Interviewer: What is the target, and what do we start from?

Designer: It is an NYN domain-containing protein of the TIGR00288 family, possibly just one domain of it. The binder is a nanobody of 118 residues.

Interviewer: Here is the target sequence: MSFFKLRKTSKNIALFVDGPNMLRKEFDTDLDNIRKKLEEYGRVAQSIVFLNQYAPDKLIEAVTNQGFQPVIGMGGTKDDQTDVDVYMSVEAIEAVHNKNIGMIALATRDADFLPVVQTAKKHGKKVIIVGQNPGFSKGLQRAADIVIDITKPQINRYNRNSNYNKNRNTTRNNAVVFPKKNNTMNNKSKTDASKK

And here is the starting nanobody: EVQLVESGGGLVQAGGSLRLSCAASGSISIIYLSRWYRQAPGKQRELVASINYKGGTGYVDSVKGRFTISRDNAENTLYLQMNSLKPEDTAVYYCWDFIYGDDFYSYWGQGTQVTVSS

The predicted pose of the binder on its target:
């Protein structure tokens, strides 16, 4: 019993979500989808979303209703996200030192978490980075053991907004000139992800 | 290894001021977050104030306007200036630092007593 429980806990995932970075209106991020994708790698034993002190009550409520623990940063201004980054780093490092956690999942695009990734790997933890374009740091992706890209399909976004006009124009359809988009949008976004 | 040493506690009359210091020594590259906590007799330890590495500060409501947290990065020393002290501020005050040296760790000081007499 005890030995079997210890092996099961090595698959435990601690999930930390950078709220200001990932939960922007233009992304329409689905927190439940993030947790579901992570469950393919292990059990999500804790799920925390970090928010700044200016987060609307409706956002805090939505995070809680999806089974995530909200953690509110203290201090700073609404233009300064440093407390979110630091509080998330503190909690992630505490999980790195937790023997019951085998994997650290960071949901962020921000390369400022590279020292956390490097520390986690030094202590024998697998690191999963969950991110999305635009702005998904290439350096962060290269440092991770597993990368989960949750960027919503480009075609669905464009079709929702301008489907009628583009489908009428055969040459603008780009099927003739470009055989297929082939998720090259993700590739172009990856080249933009290296800035801080 | 990092060691945190608090100083500056003591006995003070209500309305008075004290300045607490917490000196950090050892292998320190960046102090990412610093906090002061306090624990009154029979109560749980509570957060008082925080300061991040870019200088952003936060305070609990009971000390806003009276307490100021600051850090001297050249000397790796955390301060808490406590003005307009009240008997309710009586507690052991602890510093806490989240530090990158060779690795990330958090550290606690041993505490310094603050007693505010009526």
């Amino acid at each position: 019993m005890s030995f079997f429980k210890l092996r099961k806990t090595s698959k435990n995932i601690a999930l930390f979500v950078d709220g200001p970075n990932m939960l922007r209106k233009e992304f329409d991020t689905d927190l439940d989808n993030i947790r579901k994708k992570l469950e393919e790698y292990g059990r999500v034993a804790q799920s925390i979303v970090f928010l700044n002190q200016y987060a609307p009550d409706k956002l805090i409520e939505a995070v809680t209703n999806q089974g995530f623990q909200p953690v509110i940063g203290m201090g700073g201004t609404k233009d300064d996200q440093t407390d979110v980054d630091v509080y998330m780093s503190v909690e992630a490092i505490e999980a790195v030192h937790n023997k019951n956690i085998g994997m650290i999942a960071l949901a962020t695009r921000d390369a400022d978490f590279l020292p956390v990734v490097q520390t986690a790997k030094k202590h024998g933890k697998k690191v999963i980075i969950v991110g999305q374009n635009p702005g998904f740091s290439k350096g962060l992706q290269r440092a991770a053991d597993i990368v989960i890209d949750i960027t919503k399909p480009q075609i669905n976004r464009y079709n929702r907004n301008s489907n009628y006009n583009k489908n009428r124009n055969t040459t603008r359809n780009n099927a003739v000139v470009f055989p297929k988009k082939n998720n090259t949008m993700n590739n172009k976004s990856k080249t933009d992800a290296s800035k801080k | 290894e990092v060691q945190l040493v608090e100083s500056g506690g003591g006995l003070v009359q209500a309305g008075g001021s004290l300045r607490l210091s917490c000196a950090a020594s050892g292998s320190i590259s960046i102090i990412y977050l610093s906090r002061w906590y306090r624990q009154a007799p029979g109560k749980q330890r509570e957060l008082v104030a925080s300061i991040n590495y870019k200088g952003g500060t936060g305070y609990v409501d009971s000390v806003k306007g009276r307490f100021t947290i600051s850090r001297d990065n050249a000397e790796n020393t955390l301060y808490l200036q406590m003005n307009s002290l009240k008997p309710e501020d009586t507690a052991v005050y602890y510093c806490w630092d989240f530090i990158y040296g060779d690795d990330f760790y958090s550290y606690w000081g041993q505490g310094t007593q603050v007693t505010v007499s009526s």

Where is the site?

Designer: It is mostly helical, spanning the target's Asp80 to His97 and Pro115 to His123, with a few loop residues such as Gly75 and Gly76. Numbering runs sequentially along each chain, with no antibody scheme. Every structure and outcome here is a computer prediction, not a laboratory measurement. Each round mutates the parent sequence, meaning the best nanobody so far. The starting one has no reliably predicted position on the target.

Interviewer: If K54W+D102F were the only difference from the parent sequence, would binding remain the same?

Designer: No, it is predicted to decrease. Large aromatics replace a positive charge in CDR2 and a negative one in CDR3. Neither version docks convincingly, so no contacts explain the drop.

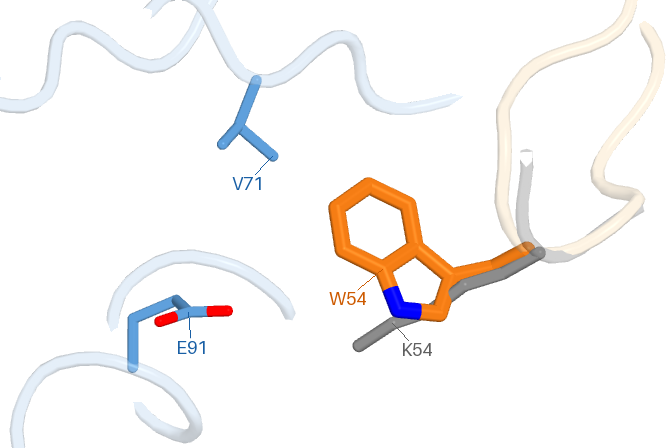
K54W near the target's Val71 and Glu91, with the old binder laid onto the new pose, the old side chain gray, the new one orange and target residues blue. Dashes in these pictures mark polar contacts in a single prediction; the text follows the consensus of the predictions, so the two can differ.

Interviewer: If we introduced F104W+Y105K, should we expect the binder to improve?

Designer: No, expect a decline. One CDR3 ring grows and its neighbor becomes a flexible, positive chain. The placement stays uncertain, and neither mutation can be blamed individually.

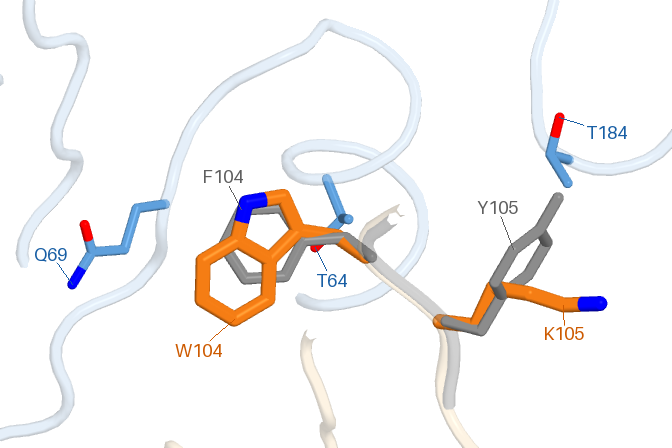
F104W+Y105K with the target's Thr64, Gln69 and Thr184, the old binder laid onto the new pose.

Interviewer: What is your verdict on G56R+F98W: a help, a hindrance, or neither?

Designer: A hindrance, by prediction. Both add bulk, in CDR2 and CDR3 respectively, but there is still no trustworthy interface in which to judge the fit.

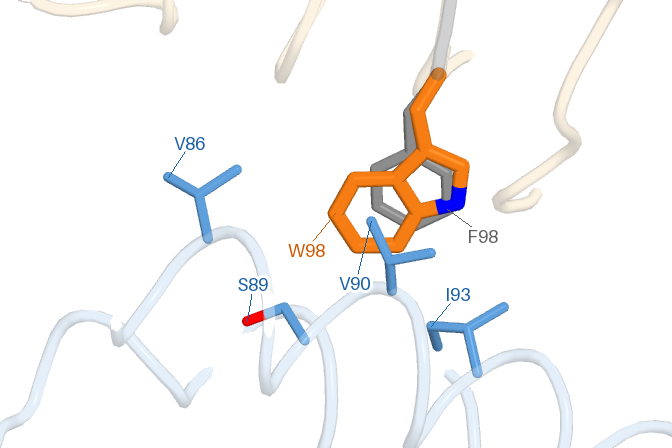
F98W with the target's Val86, Ser89, Val90 and Ile93, the old binder laid onto the new pose.

Interviewer: True or false: the L33I+F98D variant binds less tightly than the parent sequence.

Designer: True, it is modelled as binding less tightly. The CDR1 swap is conservative, while the CDR3 one trades a hydrophobic ring for a charge. With the docking unresolved, the cause is unknown.

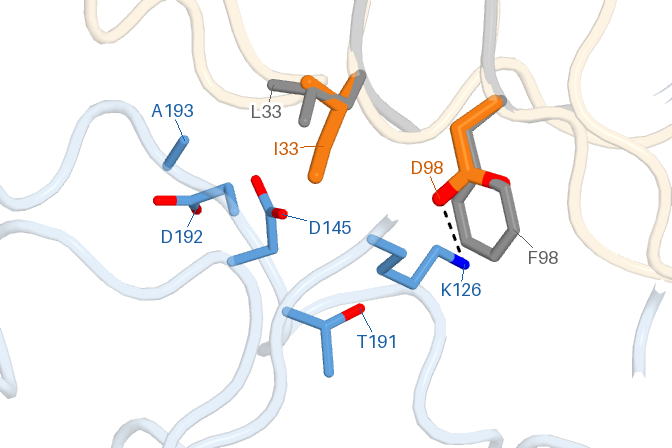
L33I+F98D with the target's Lys126, Asp145 and Thr191 to Ala193, the old binder laid onto the new pose.

Interviewer: What happens to binding in the Y53F+F98I variant?

Designer: It is predicted to go down. The binder loses a hydroxyl in CDR2 and a ring in CDR3, and again has no dependable pose. Each replacement of Phe98 so far has come with another mutation, so its own role is unclear.

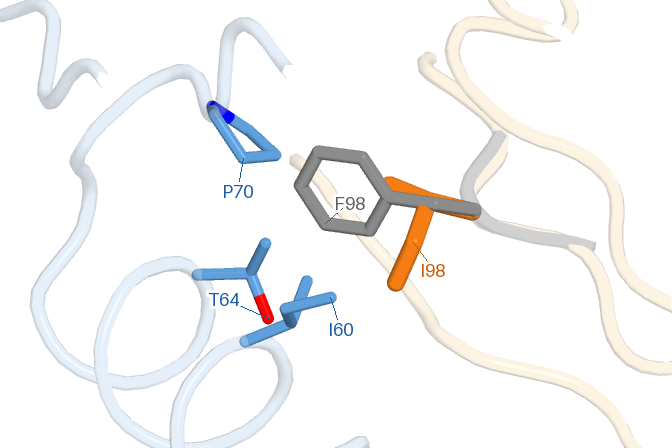
F98I with the target's Ile60, Thr64 and Pro70, the old binder laid onto the new pose.

Interviewer: If D102H were the only difference, would binding remain the same?

Designer: No, the prediction is a decrease. Removing this CDR3 negative charge is unfavorable by itself here, though I have no credible contacts to say why. The starting nanobody remains the parent sequence.

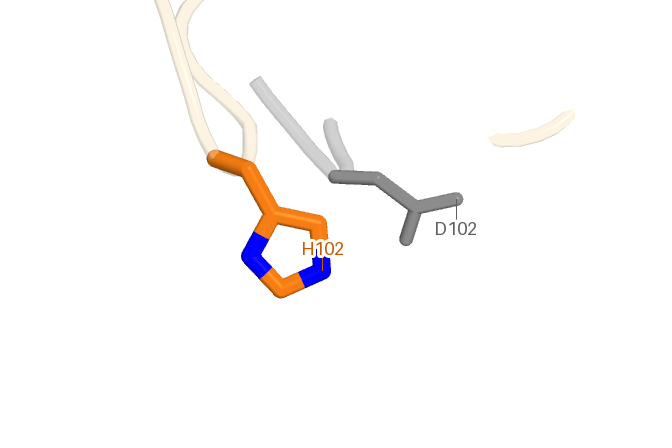
D102H, with the old binder laid onto the new pose and no target residue close enough to draw.

Interviewer: If we introduced Y105R, should we expect the binder to improve?

Designer: Yes, a large improvement is expected, and this becomes the parent sequence. With tyrosine at this CDR3 position the nanobody had no settled placement. Now it docks, with Arg105 lying against the target's His97. Arginine's flat guanidinium group can stack on a histidine ring, which may help, although that contact hardly explains so large a change. The earlier lysine came with F104W, so it cannot tell us whether positive charge is enough.

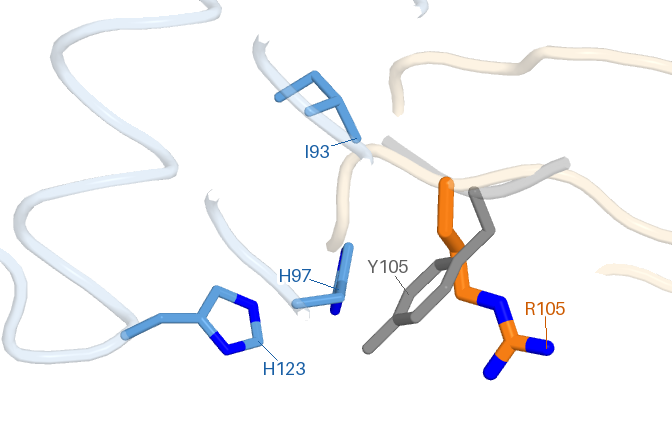
Y105R with the target's Ile93, His97 and His123.

Interviewer: Would you call Y32E+G56N a help, a hindrance, or neither?

Designer: A predicted help, and both mutations carry forward. In CDR1, Tyr32 rested against the target's Ser89, whereas Glu32 only grazes its Val86. In CDR2, Gly56 merely brushed the target's Asp83, whereas Asn56 hydrogen bonds to its Asp80. An amide plausibly suits that acidic patch, but neither mutation is tested alone.

Elsewhere, the binder's Tyr53 meets the target's Thr82, and its Ser106 hydrogen bonds to the target's Glu94. In exchange, the binder's Lys54 loses a salt bridge to Asp85, its Tyr100 a hydrogen bond to Gln118, and its Phe104 a contact with Val116.

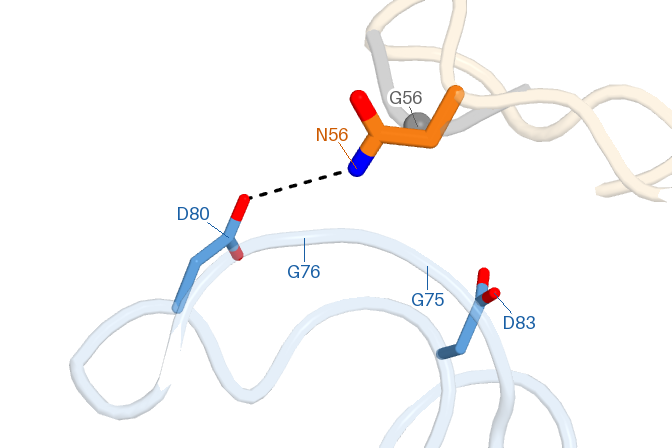
G56N with the target's Gly75, Gly76, Asp80 and Asp83.

Interviewer: True or false: the N52S variant binds less tightly than the parent sequence.

Designer: False; it is computed to bind more tightly, so it becomes the parent sequence. Both asparagine and serine hydrogen bond to the target's Asp83, and the differences lie nearby in CDR2. The binder's Lys54 regains its salt bridge with the target's Asp85 and trades its earlier contacts with Thr82 for a hydrogen bond to that residue's backbone. The binder's Asn56 settles against the target's Gly75, while its Tyr53 leaves Thr82. I infer that the shorter side chain keeps the bond while letting the loop seat better.

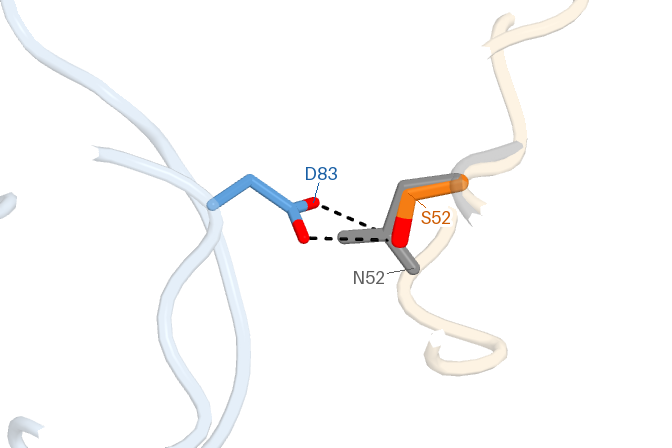
N52S with the target's Asp83, the old binder laid onto the new pose.

Interviewer: What happens to binding in the F104M variant?

Designer: It likely goes down, according to the prediction. Phe104, in CDR3, nestles against the target's Ile93, Pro115 and Thr119, and its backbone hydrogen bonds to His97. Methionine keeps all of that and also reaches the target's Val116, so the contacts alone don't explain the loss. Perhaps a rigid ring fills this largely hydrophobic spot better than a flexible chain.

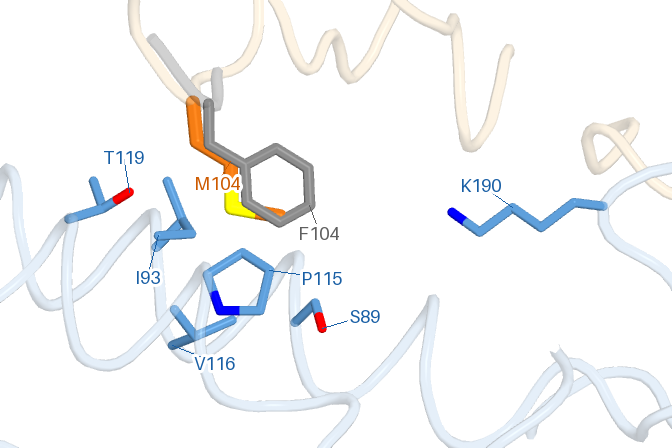
F104M with the target's Ser89, Ile93, Pro115, Val116 and Thr119.

Interviewer: If S29Y+F104M were the only difference from the parent sequence, would binding remain the same?

Designer: Yes, it is predicted to stay about the same, and the parent sequence is kept. Met104 makes the same contacts as in the previous round, and the binder's Lys54 gains a hydrogen bond to the backbone of the target's Asp80. Since F104M alone is unfavorable, S29Y seems to compensate. Any such effect is probably indirect, because neither serine nor tyrosine at this CDR1 position touches the target consistently.

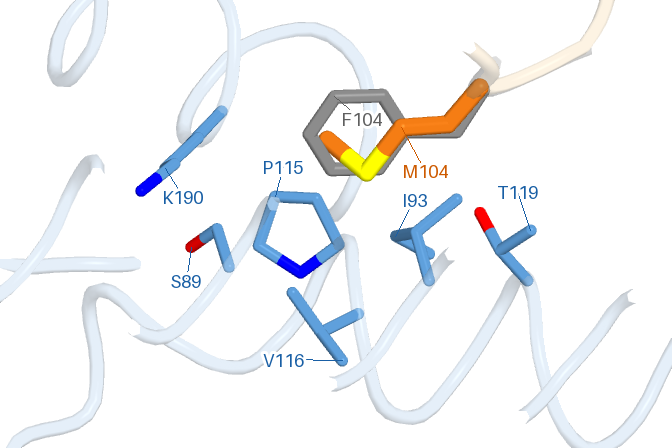
F104M in the double mutant, with the target's Ser89, Ile93, Pro115, Val116 and Thr119.

Interviewer: If we introduced F104D, should we expect the binder to improve?

Designer: No, expect a steep decline. Aspartate keeps the contacts with the target's His97 and Thr119, and adds a salt bridge to Lys122 and a hydrogen bond to His123. But it gives up Ile93 and Pro115, and the nanobody shifts. The binder's Tyr100 leaves Pro115, its Asp103 loses His123, and its Phe98 lets go of Ser89 and meets Glu94. Its Glu32 and Leu33 gain contact with the target's Val86 and Val90, respectively. The new polar bonds apparently cannot replace hydrophobic filling, which would also explain why methionine costs less.

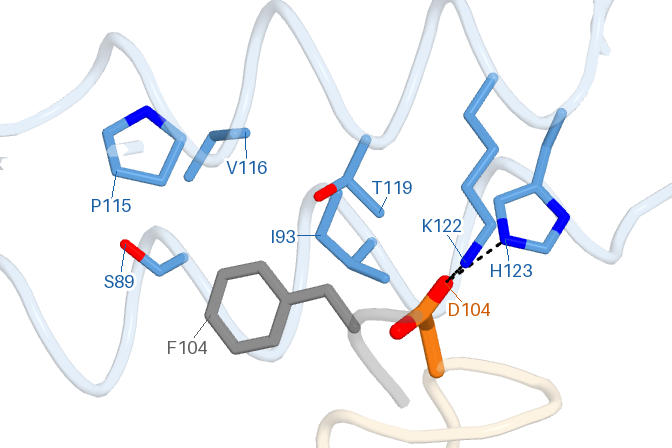
F104D with the target's Ile93, Pro115, Thr119, Lys122 and His123.

Interviewer: And your verdict on Y100W: a help, a hindrance, or neither?

Designer: A hindrance, in the model. Both rings at this CDR3 position lie against the target's Pro115, a common pairing for aromatics, so the contacts don't account for the decline. The larger indole may simply fit less well.

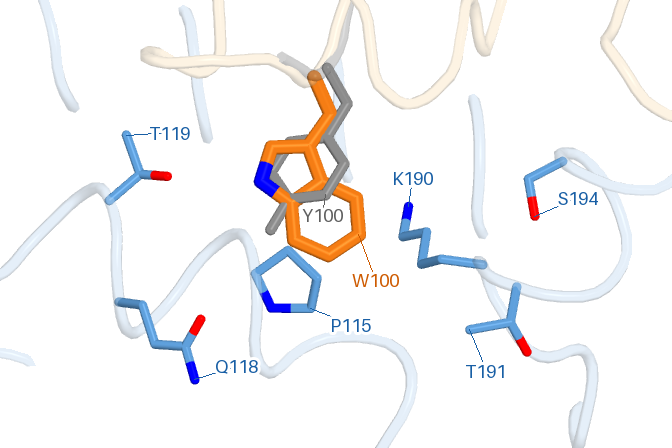
Y100W with the target's Pro115, Gln118 and Thr119.

Interviewer: True or false: the Y53H variant binds less tightly than the parent sequence.

Designer: False; predicted binding is roughly equal, and the parent sequence stands. Tyr53, in CDR2, leans on the target's Val86, while the smaller histidine only skims it. That suggests this contact contributes little.

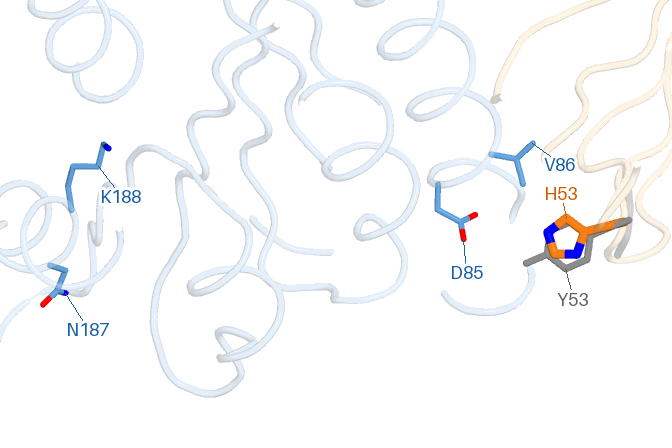
Y53H with the target's Asp85 and Val86.

Interviewer: What happens to binding in the S50R+Y100S variant?

Designer: It is predicted to fall sharply. In CDR2, Ser50 hardly reached the target's Tyr87, and Arg50 hydrogen bonds to it. In CDR3, Ser100 loses the tyrosine's contact with the target's Pro115 and finds no steady partner. The pose also shifts. The lost ring, the bulky arginine or both could be responsible.

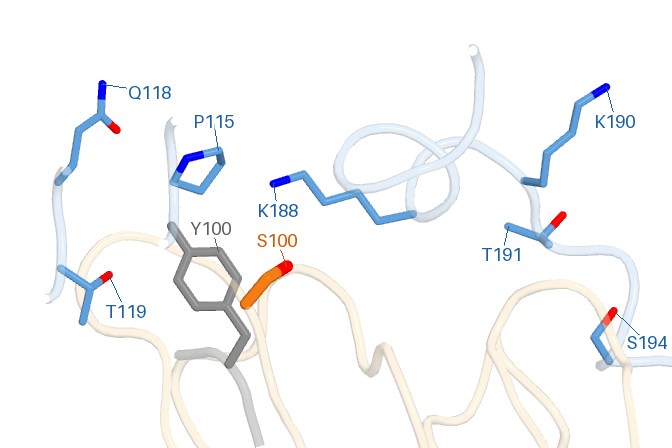
Y100S with the target's Pro115, Gln118 and Thr119.

Interviewer: Which design comes out best overall?

Designer: The one carrying Y32E+N52S+G56N+Y105R. It is predicted to bind far better than the start, with a confidently modelled interface.

Its sequence is: EVQLVESGGGLVQAGGSLRLSCAASGSISIIELSRWYRQAPGKQRELVASISYKGNTGYVDSVKGRFTISRDNAENTLYLQMNSLKPEDTAVYYCWDFIYGDDFRSYWGQGTQVTVSS

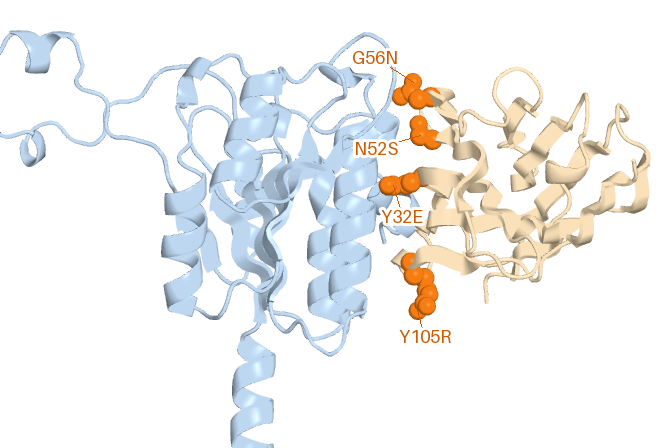
The whole final complex, with the target pale blue, the binder pale orange and the side chains that differ from the start as orange spheres.

Interviewer: So what does this target want from a binder?

Designer: At the acidic end of the site, the predictions favor polar CDR2 side chains. The binder's small Ser52 hydrogen bonds to the target's Asp83, and its Lys54 pairs with Asp85. Its Asn56 bonds to Asp83 and the backbones of Gly76 and Gln81.

In the middle, the binder's Leu33, Trp96 and Phe98 cover the target's Val86, Tyr87, Val90 and Ile93, though their individual contributions are untested. Binder position 53 tolerates tyrosine or histidine.

Further along CDR3, the predictions favor Arg105 against the target's His97, Phe104 among its Ile93, Pro115 and Thr119, and Tyr100 on its Pro115. The backbone of the binder's Asp102 bonds to the target's Lys122, and its Asp103 to His123.

They disfavor aspartate at binder position 104 and, less strongly, methionine there on its own, as well as tryptophan at 100 and the S50R+Y100S pair. Above all, they argue against trading well-fitted rings for new polar bonds.